# Fitting a helical minibinder to a metal uptake regulator

An aspartate interrupts a run of leucine, isoleucine and valine side chains along one helix of the Fe2+/Zn2+ uptake regulation protein, placing a negative charge on an otherwise oily surface. This helix and its neighbors are the target site for a 65-residue minibinder. All structures and binding outcomes here are predictions from computer models of the two proteins together, and none has been measured.

The target sequence: MDWNRLGPREKELLAILRRSEQSLTSREVQRELREDGVDVVYSTVSATLDRLVEKRLVDRTEEMQRGSPRYRHTFAADQYAGELLDSIVEDVSEVLGTDGLTGLVRRAEAMGGDEQSNEHNPTNTKA

The starting binder: DEEEEELRGMSPAERKRYRLREKLKQFIPVLRDFKKRAIKSGDPEKAEIIQEAIELFEEVLREVE

Modelled complex:
């Protein structure tokens, strides 16, 4: 998935969904676009959301409101982040080499406290 | 356009470095969003792990800038 290959309308809708702390219906997305100064008819909003769901950039769930089903939409953040992370890890190996990848892993371990508990062992024991 | 023209002026290695920078610039804000959600859901342990990831990838971004 490549963010840069999305059309301008798709990017606008994703930006709205990403900034929202809750899922949105198509009508709510249309309202947010209007607040941003973008006047888009409902059918275009709905069709753009359908394309984003097909591309797996938007998750769609069904909810019942007064016995009527409505679709709510969220940015598929977990899917996007996972794919982007995999691509980043690949690129780190290509750009910074195996030493760069090893350094990345060691920095992650040091942040998590995976090293030994007292001061770092090299100075006291000379292993 | 201007981005494509700039890329043509780069060596293959420079293009890989540029693309990695762009991916990191997209990824770090997503991690910040995840941290906010962990805090709001009352999971400070998860938020701390995410903060560590943010710092890690910010360091990588500095190395390739």
């Amino acid at each position: 998935m490549d963010w840069n290959r999305l059309g301008p309308r798709e990017k606008e809708l994703l930006a709205i969904l990403r900034r929202s702390e809750q899922s949105l219906t198509s009508r709510e997305v249309q309202r947010e676009l209007r607040e941003d100064g973008v006047d888009v008819v409902y059918s275009t909003v709905s069709a753009t959301l359908d394309r984003l769901v097909e591309k797996r950039l938007v998750d769609r769930t069904e909810e019942m409101q007064r016995g009527s089903p409505r679709y709510r939409h969220t940015f598929a953040a977990d899917q996007y982040a996972g794919e982007l992370l995999d691509s980043i890890v690949e690129d780190v190996s290509e750009v910074l080499g195996t030493d760069g990848l090893t350094g990345l892993v060691r920095r992650a371990e040091a942040m998590g406290g995976d090293e030994q508990s007292n001061e770092h062992n090299p100075t006291n024991t000379k292993a | 356009d201007e981005e494509e023209e700039e890329l043509r002026g780069m060596s293959p290695a420079e293009r890989k470095r540029y693309r990695l920078r762009e991916k990191l610039k997209q990824f770090i804000p997503v991690l910040r969003d995840f941290k906010k959600r962990a805090i709001k859901s009352g999971d400070p342990e998860k938020a701390e792990i995410i903060q560590e990831a943010i710092e890690l990838f910010e360091e990588v971004l500095r190395e390739v800038e």

Each variant is made from the best design so far, called the reference, and compared with it. Mutations are always in the binder, which meets the target through its second and third helices.

## The contact helices and their surroundings

What does L20N do in the binder's second helix? Predicted binding is sharply reduced. The leucine nestles among the target's I88, D91, V92 and V95, whereas the asparagine variant cannot be placed reliably on the target. A small polar amide is probably a poor substitute for leucine in this mostly nonpolar patch.

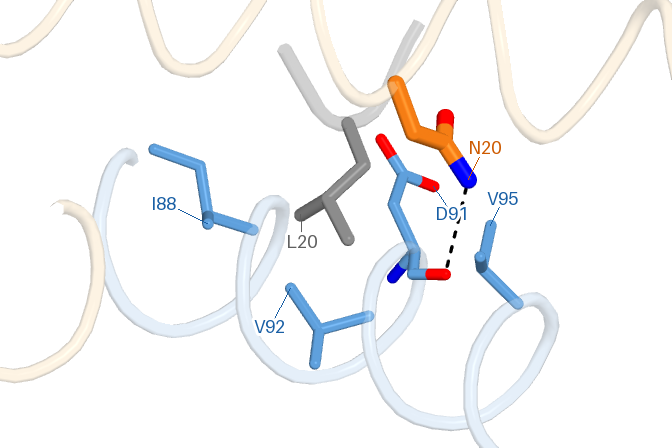
L20N beside target I88, D91, V92 and V95, with the old side chain in gray, the new one in orange and target residues in blue. Throughout, dashed lines are the polar contacts of just the one model drawn; the text goes by what most predictions agree on, which may be fewer bonds.

How does E48R, a charge reversal in the third helix, fare? Predicted binding is essentially unchanged, and the mutation is set aside. Neither glutamate nor arginine keeps a lasting contact with the target, which may be why the sign of the charge matters so little.

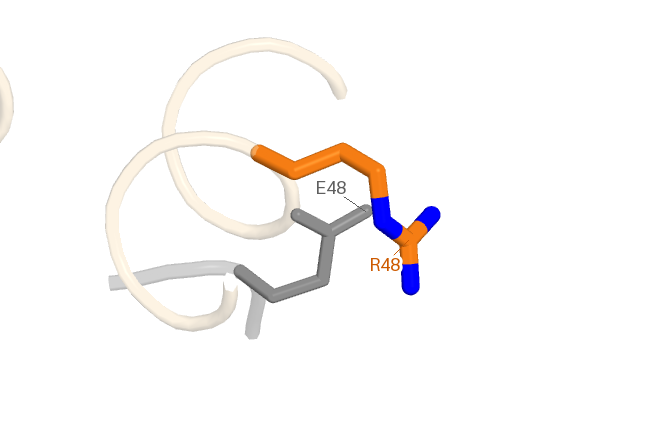
E48R, with no target residue near enough to draw.

Does L56I, farther along the third helix, make a difference? The calculation has no real preference, so L56 stays. Leucine rests against the target's L104, R107 and M111, and isoleucine keeps those partners while also reaching A108. This patch seems to accept either hydrophobic shape.

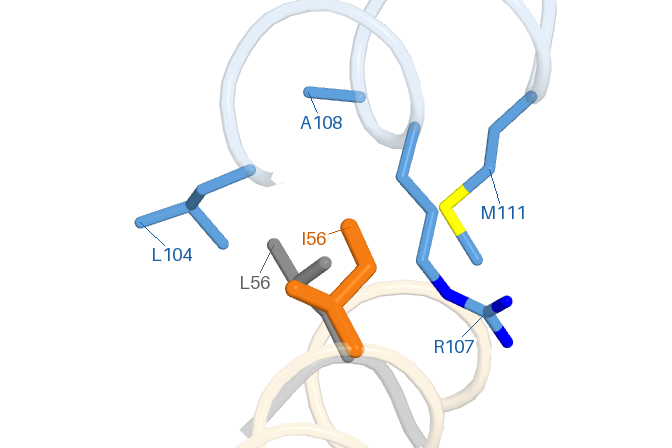
L56I with target L104, R107, A108 and M111.

What about K23M in the second helix? It is expected to hurt badly. Lysine lays its hydrocarbon stem along the target's L84, S87 and I88, hydrogen bonds to S87 and forms a salt bridge with D91, the aspartate in the oily stretch. With methionine, no dependable arrangement of the complex emerges. Methionine can mimic the stem but lacks the charged tip, suggesting that the polar interactions matter.

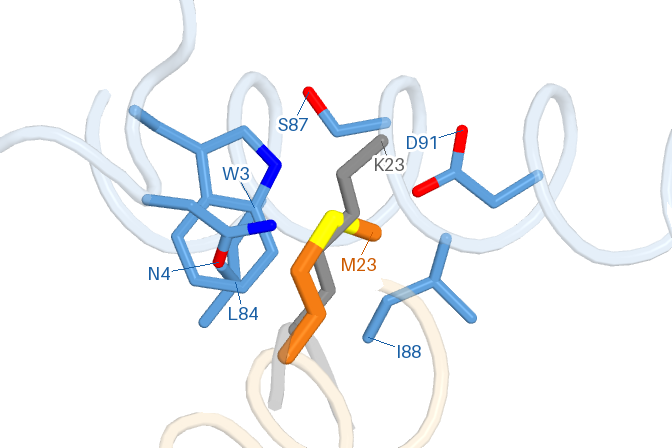
K23M with target W3, N4, L84, S87, I88 and D91.

One turn along, what comes of Q26L? Predicted binding improves, and this variant becomes the reference. Glutamine lies against the target's W3 and hydrogen bonds to Y80, while leucine only grazes W3, Y80 and L84. A nonpolar side chain may suit these aromatic and aliphatic neighbors, though such light contacts do not fully explain the gain.

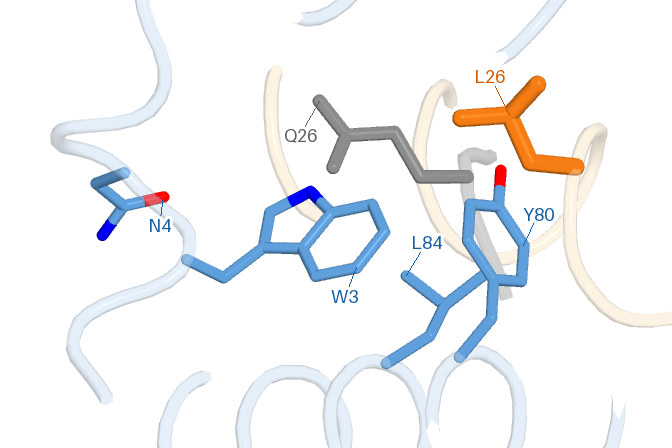
Q26L with target W3, N4, Y80 and L84.

## Along the hydrophobic stripe

With L26 in place, how do L20K, D33Q and E59D perform together? They are strongly disfavored by the calculation. In the reference, binder L20 occupies its nonpolar patch, D33 pairs with the target's R18, and E59 brushes the target's R107. The variant has no trustworthy placement to compare. Burying a lysine at position 20 is a plausible cost, in line with L20N, but removing the charge at 33 or shortening residue 59 could contribute.

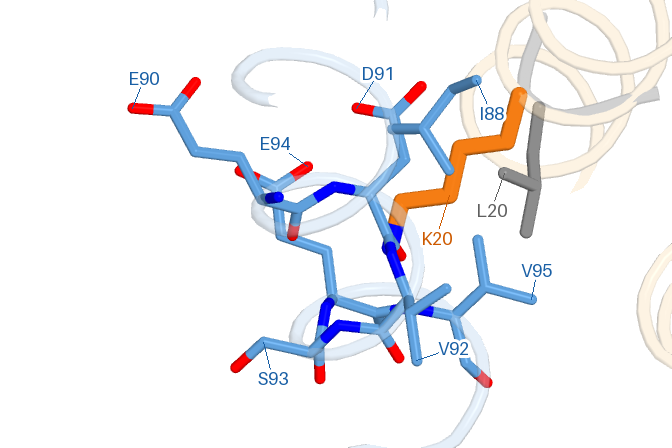
L20K laid onto the earlier design's pose, with target residues including I88, D91, V92 and V95.

What happens with L20I, V30A and E52D? This set also underperforms by a wide margin in silico. Isoleucine at 20 still meets the target's D91, V92 and V95 but loses I88. Where valine at 30 leans on the target's Y80, alanine only skims Y80 and R18, and the shorter acid at 52 lets go of the target's M111.

Contacts shift elsewhere too: binder L56 leaves the target's R107 and M111, while binder K16, R19 and L26 find new partners. The interface appears to settle differently, and no single mutation can be blamed.

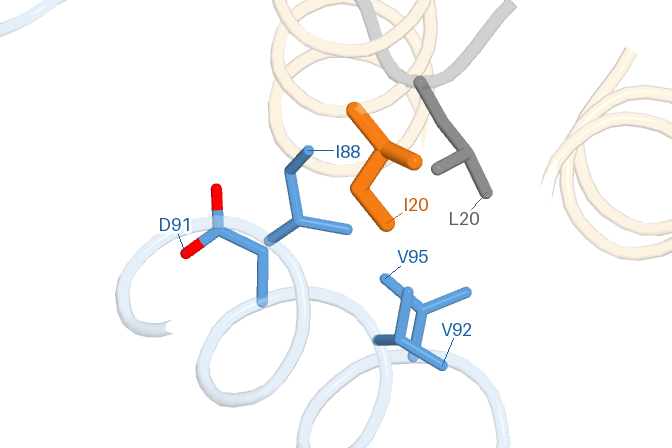
L20I with target I88, D91, V92 and V95.

Does V60L in the third helix change the picture? Predicted binding stays about level, and the reference keeps valine. Its glancing contacts with the target's V92, L104 and R107 give way to a firmer one between leucine and L104. Binder E3 also gains a salt bridge to the target's K11, while binder F57 loses the target's I88, so the changes may offset one another.

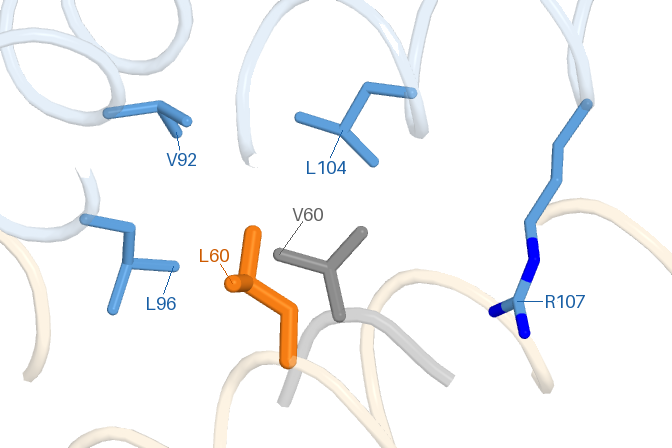
V60L with target V92, L96, L104 and R107.

How about combining F27L, E52D and V60T? The trio is predicted to diminish binding greatly. Yet leucine at 27 meets the same target residues as phenylalanine (A81, L84, L85 and I88), residue 52 still reaches the target's M111, and residue 60 keeps its light contacts. Binder K23 does lose a hydrogen bond that it makes to the target's N4 in the reference. The contacts explain little of so large a drop. Leucine may fill the space less well than an aromatic ring, but that mutation is not tested alone.

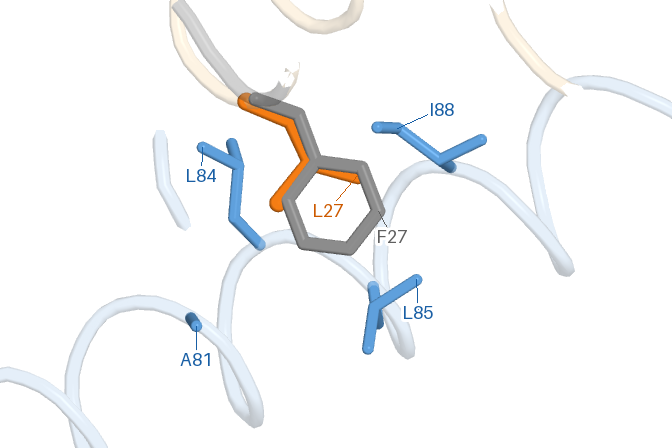
F27L with target A81, L84, L85 and I88.

## The rim and the surface beyond it

What does I50N do to the third helix's prospects of binding? The prediction hardly moves, and the reference stands. Neither side chain steadily engages the target, so this swap from nonpolar to polar has no direct interaction to disturb.

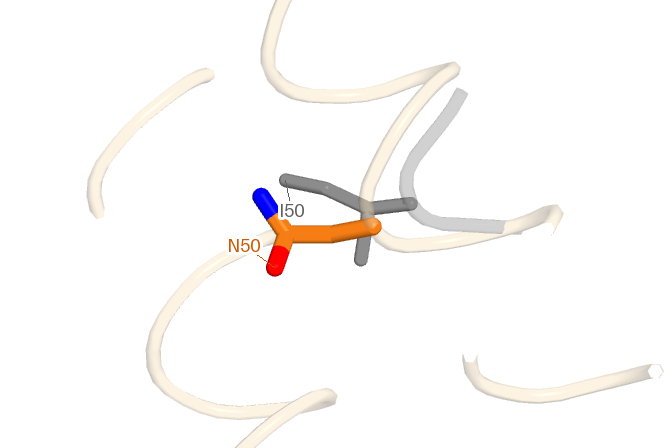
I50N, with no target residue within drawing range.

Does the extra methylene of D33E matter in the second helix? It is expected to hurt. Aspartate forms a salt bridge with the target's R18, but glutamate holds no stable contact despite having the same charge. Elsewhere, binder E3 gains the target's K11 and binder F57 loses the target's I88. Those shifts also accompany the neutral V60L, which makes the broken R18 bridge the likelier cause.

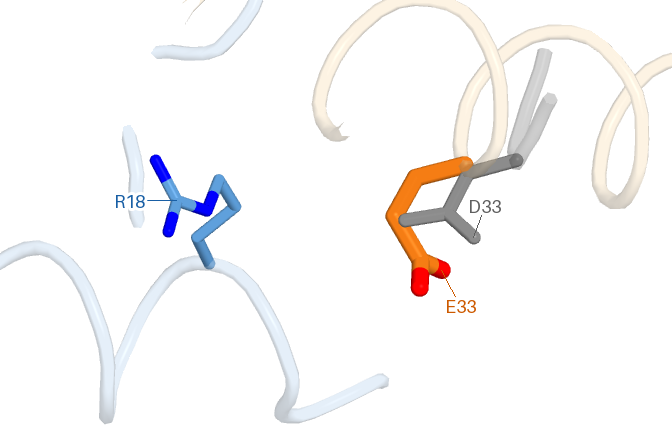
D33E with target R18.

And E59V in the third helix? It performs much like the reference in silico and is not kept. Glutamate lightly touches the target's R107, whereas valine settles against M111. Binder V60 gains the target's L104, but binder L56 loses its hold on the target's L104, R107 and M111. Nonpolar contact seems to be redistributed with little net effect.

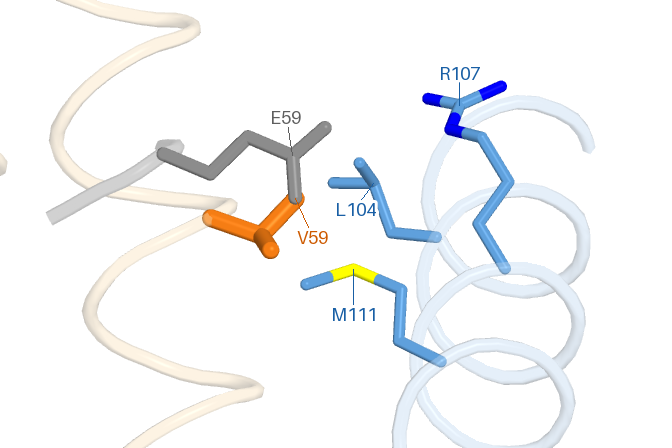
E59V with target L104, R107 and M111.

What follows from removing a third-helix charge with E52N? Predicted binding is about the same, so E52 remains. Asparagine sits against the target's M111 just as glutamate does, and the bridge between binder E3 and target K11 appears again. Contact with this methionine apparently needs no negative charge.

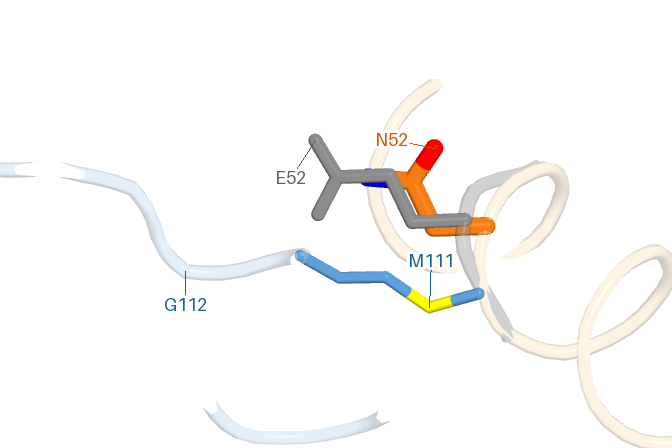
E52N with target M111 and G112.

How do P29E, E48R and I50N fare as a group? They are predicted to boost binding, and all three join Q26L in the new reference. Glutamate at 29, like proline before it, only grazes the target's R18, and residues 48 and 50 still have no steady partner. Binder L26 now rests firmly on the target's L84, while binder F57 loses the target's I88.

Proline lacks the backbone NH used in helical hydrogen bonding, so replacing it may help the second helix sit better. E48R and I50N were each neutral alone, which points toward P29E, but a combined effect cannot be excluded.

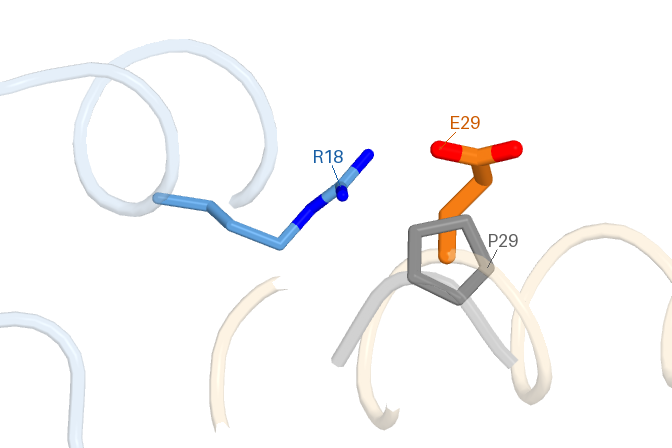
P29E with target R18.

From this reference, what do D1S, D33E and E52Q bring? Predicted binding falls steeply. Residue 1, in the binder's opening loop, has no steady target contact in either form, and glutamine at 52 retains the target's M111. At 33, the salt bridge to the target's R18 dwindles to a faint touch, although binder V30 picks up the target's F75. The result echoes D33E alone, but the contacts do not explain why the loss is larger here.

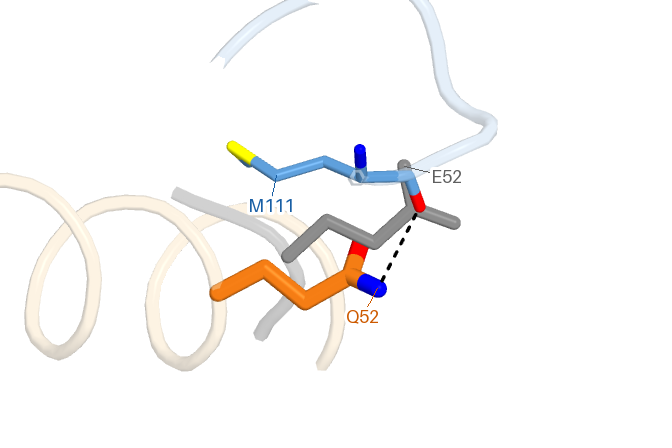
E52Q with target M111.

## Around the target's D91 and the interface ends

What is the effect of K23D, F34L and V64K together? The calculation heavily disfavors them. In the reference, binder K23 bridges to the target's D91 and hydrogen bonds to N4 and S87. Binder F34 covers the target's A77, A81 and T125, and binder V64 meets the target's L96. The variant yields no convincing bound arrangement. An acid facing D91, a smaller side chain at 34 and a charge beside L96 are all possible costs.

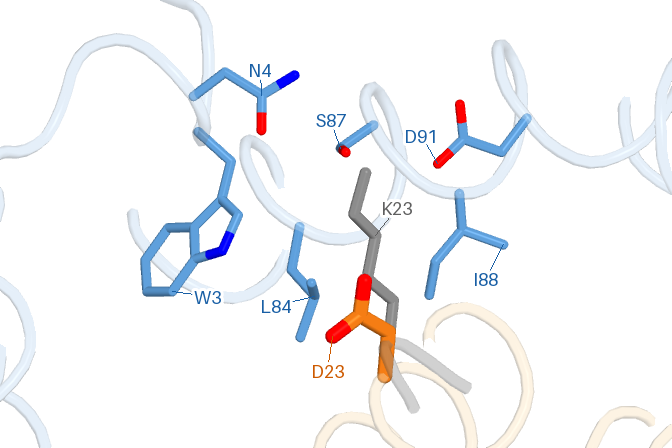
K23D with target W3, N4, L84, S87, I88 and D91.

Where do K23E, A53G and E63D leave the design? Predicted binding is greatly reduced. Glutamate at 23 still lies along the target's L84, S87 and I88 and hydrogen bonds to S87, but it loses W3 and N4 and puts a negative charge next to D91. Binder L26 also slips off the target's L84. Residue 53 still brushes the target's M111, and residue 63 keeps its salt bridge to the target's R107. Losing the attraction to D91 fits every variant at position 23, although glycine at 53 may also loosen the third helix.

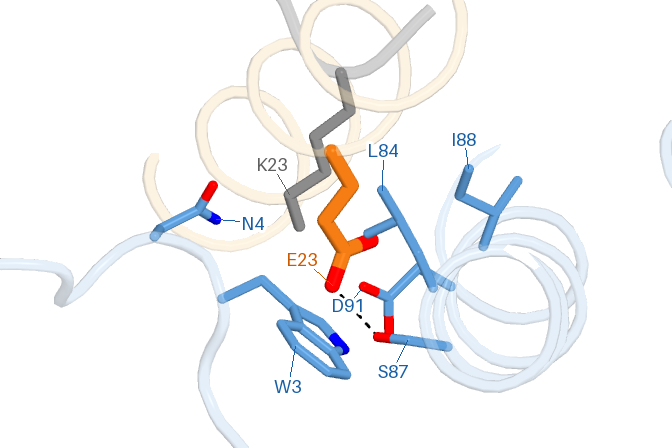
K23E with target W3, N4, L84, S87, I88 and D91.

## The interface as a whole

The best design carries Q26L, P29E, E48R and I50N. It far outperforms the starting binder in silico, and its interface is modeled with confidence.

Its sequence: DEEEEELRGMSPAERKRYRLREKLKLFIEVLRDFKKRAIKSGDPEKARINQEAIELFEEVLREVE

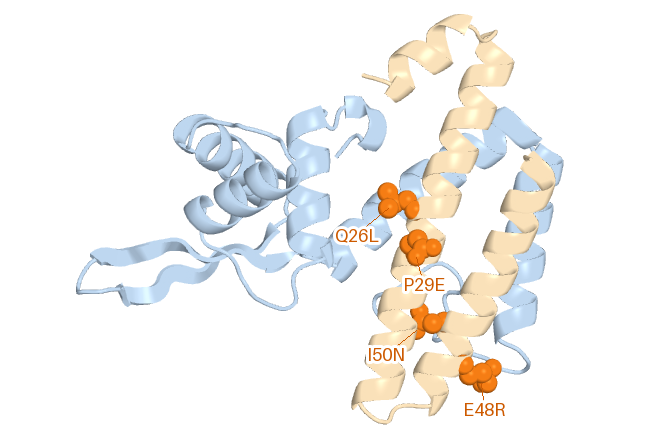
The final complex, with the target in pale blue, the binder in pale orange and side chains that differ from the start as orange spheres.

The predictions favor a binder that covers the target's hydrophobic stripe and pairs with the charges beside it. Single mutations give the clearest evidence at three binder positions: leucine at 20 for the patch around the target's I88, V92 and V95, lysine at 23 for the target's D91, and aspartate at 33 for the target's R18. Leucine is also preferred to glutamine at 26. Binder F27, V30 and F34 extend the nonpolar face and look worth keeping, though they are changed only in combinations. Likewise, glutamate in place of proline at 29 is favored only as part of a group.

The third helix appears more forgiving. The calculation accepts leucine or isoleucine at 56 and valine or leucine at 60, near the target's L104, and it tolerates losing the charge at 52 or 59. What it disfavors most consistently lies on the second helix: a polar or charged residue at 20, a neutral or acidic replacement for the lysine at 23, and a longer acid at 33.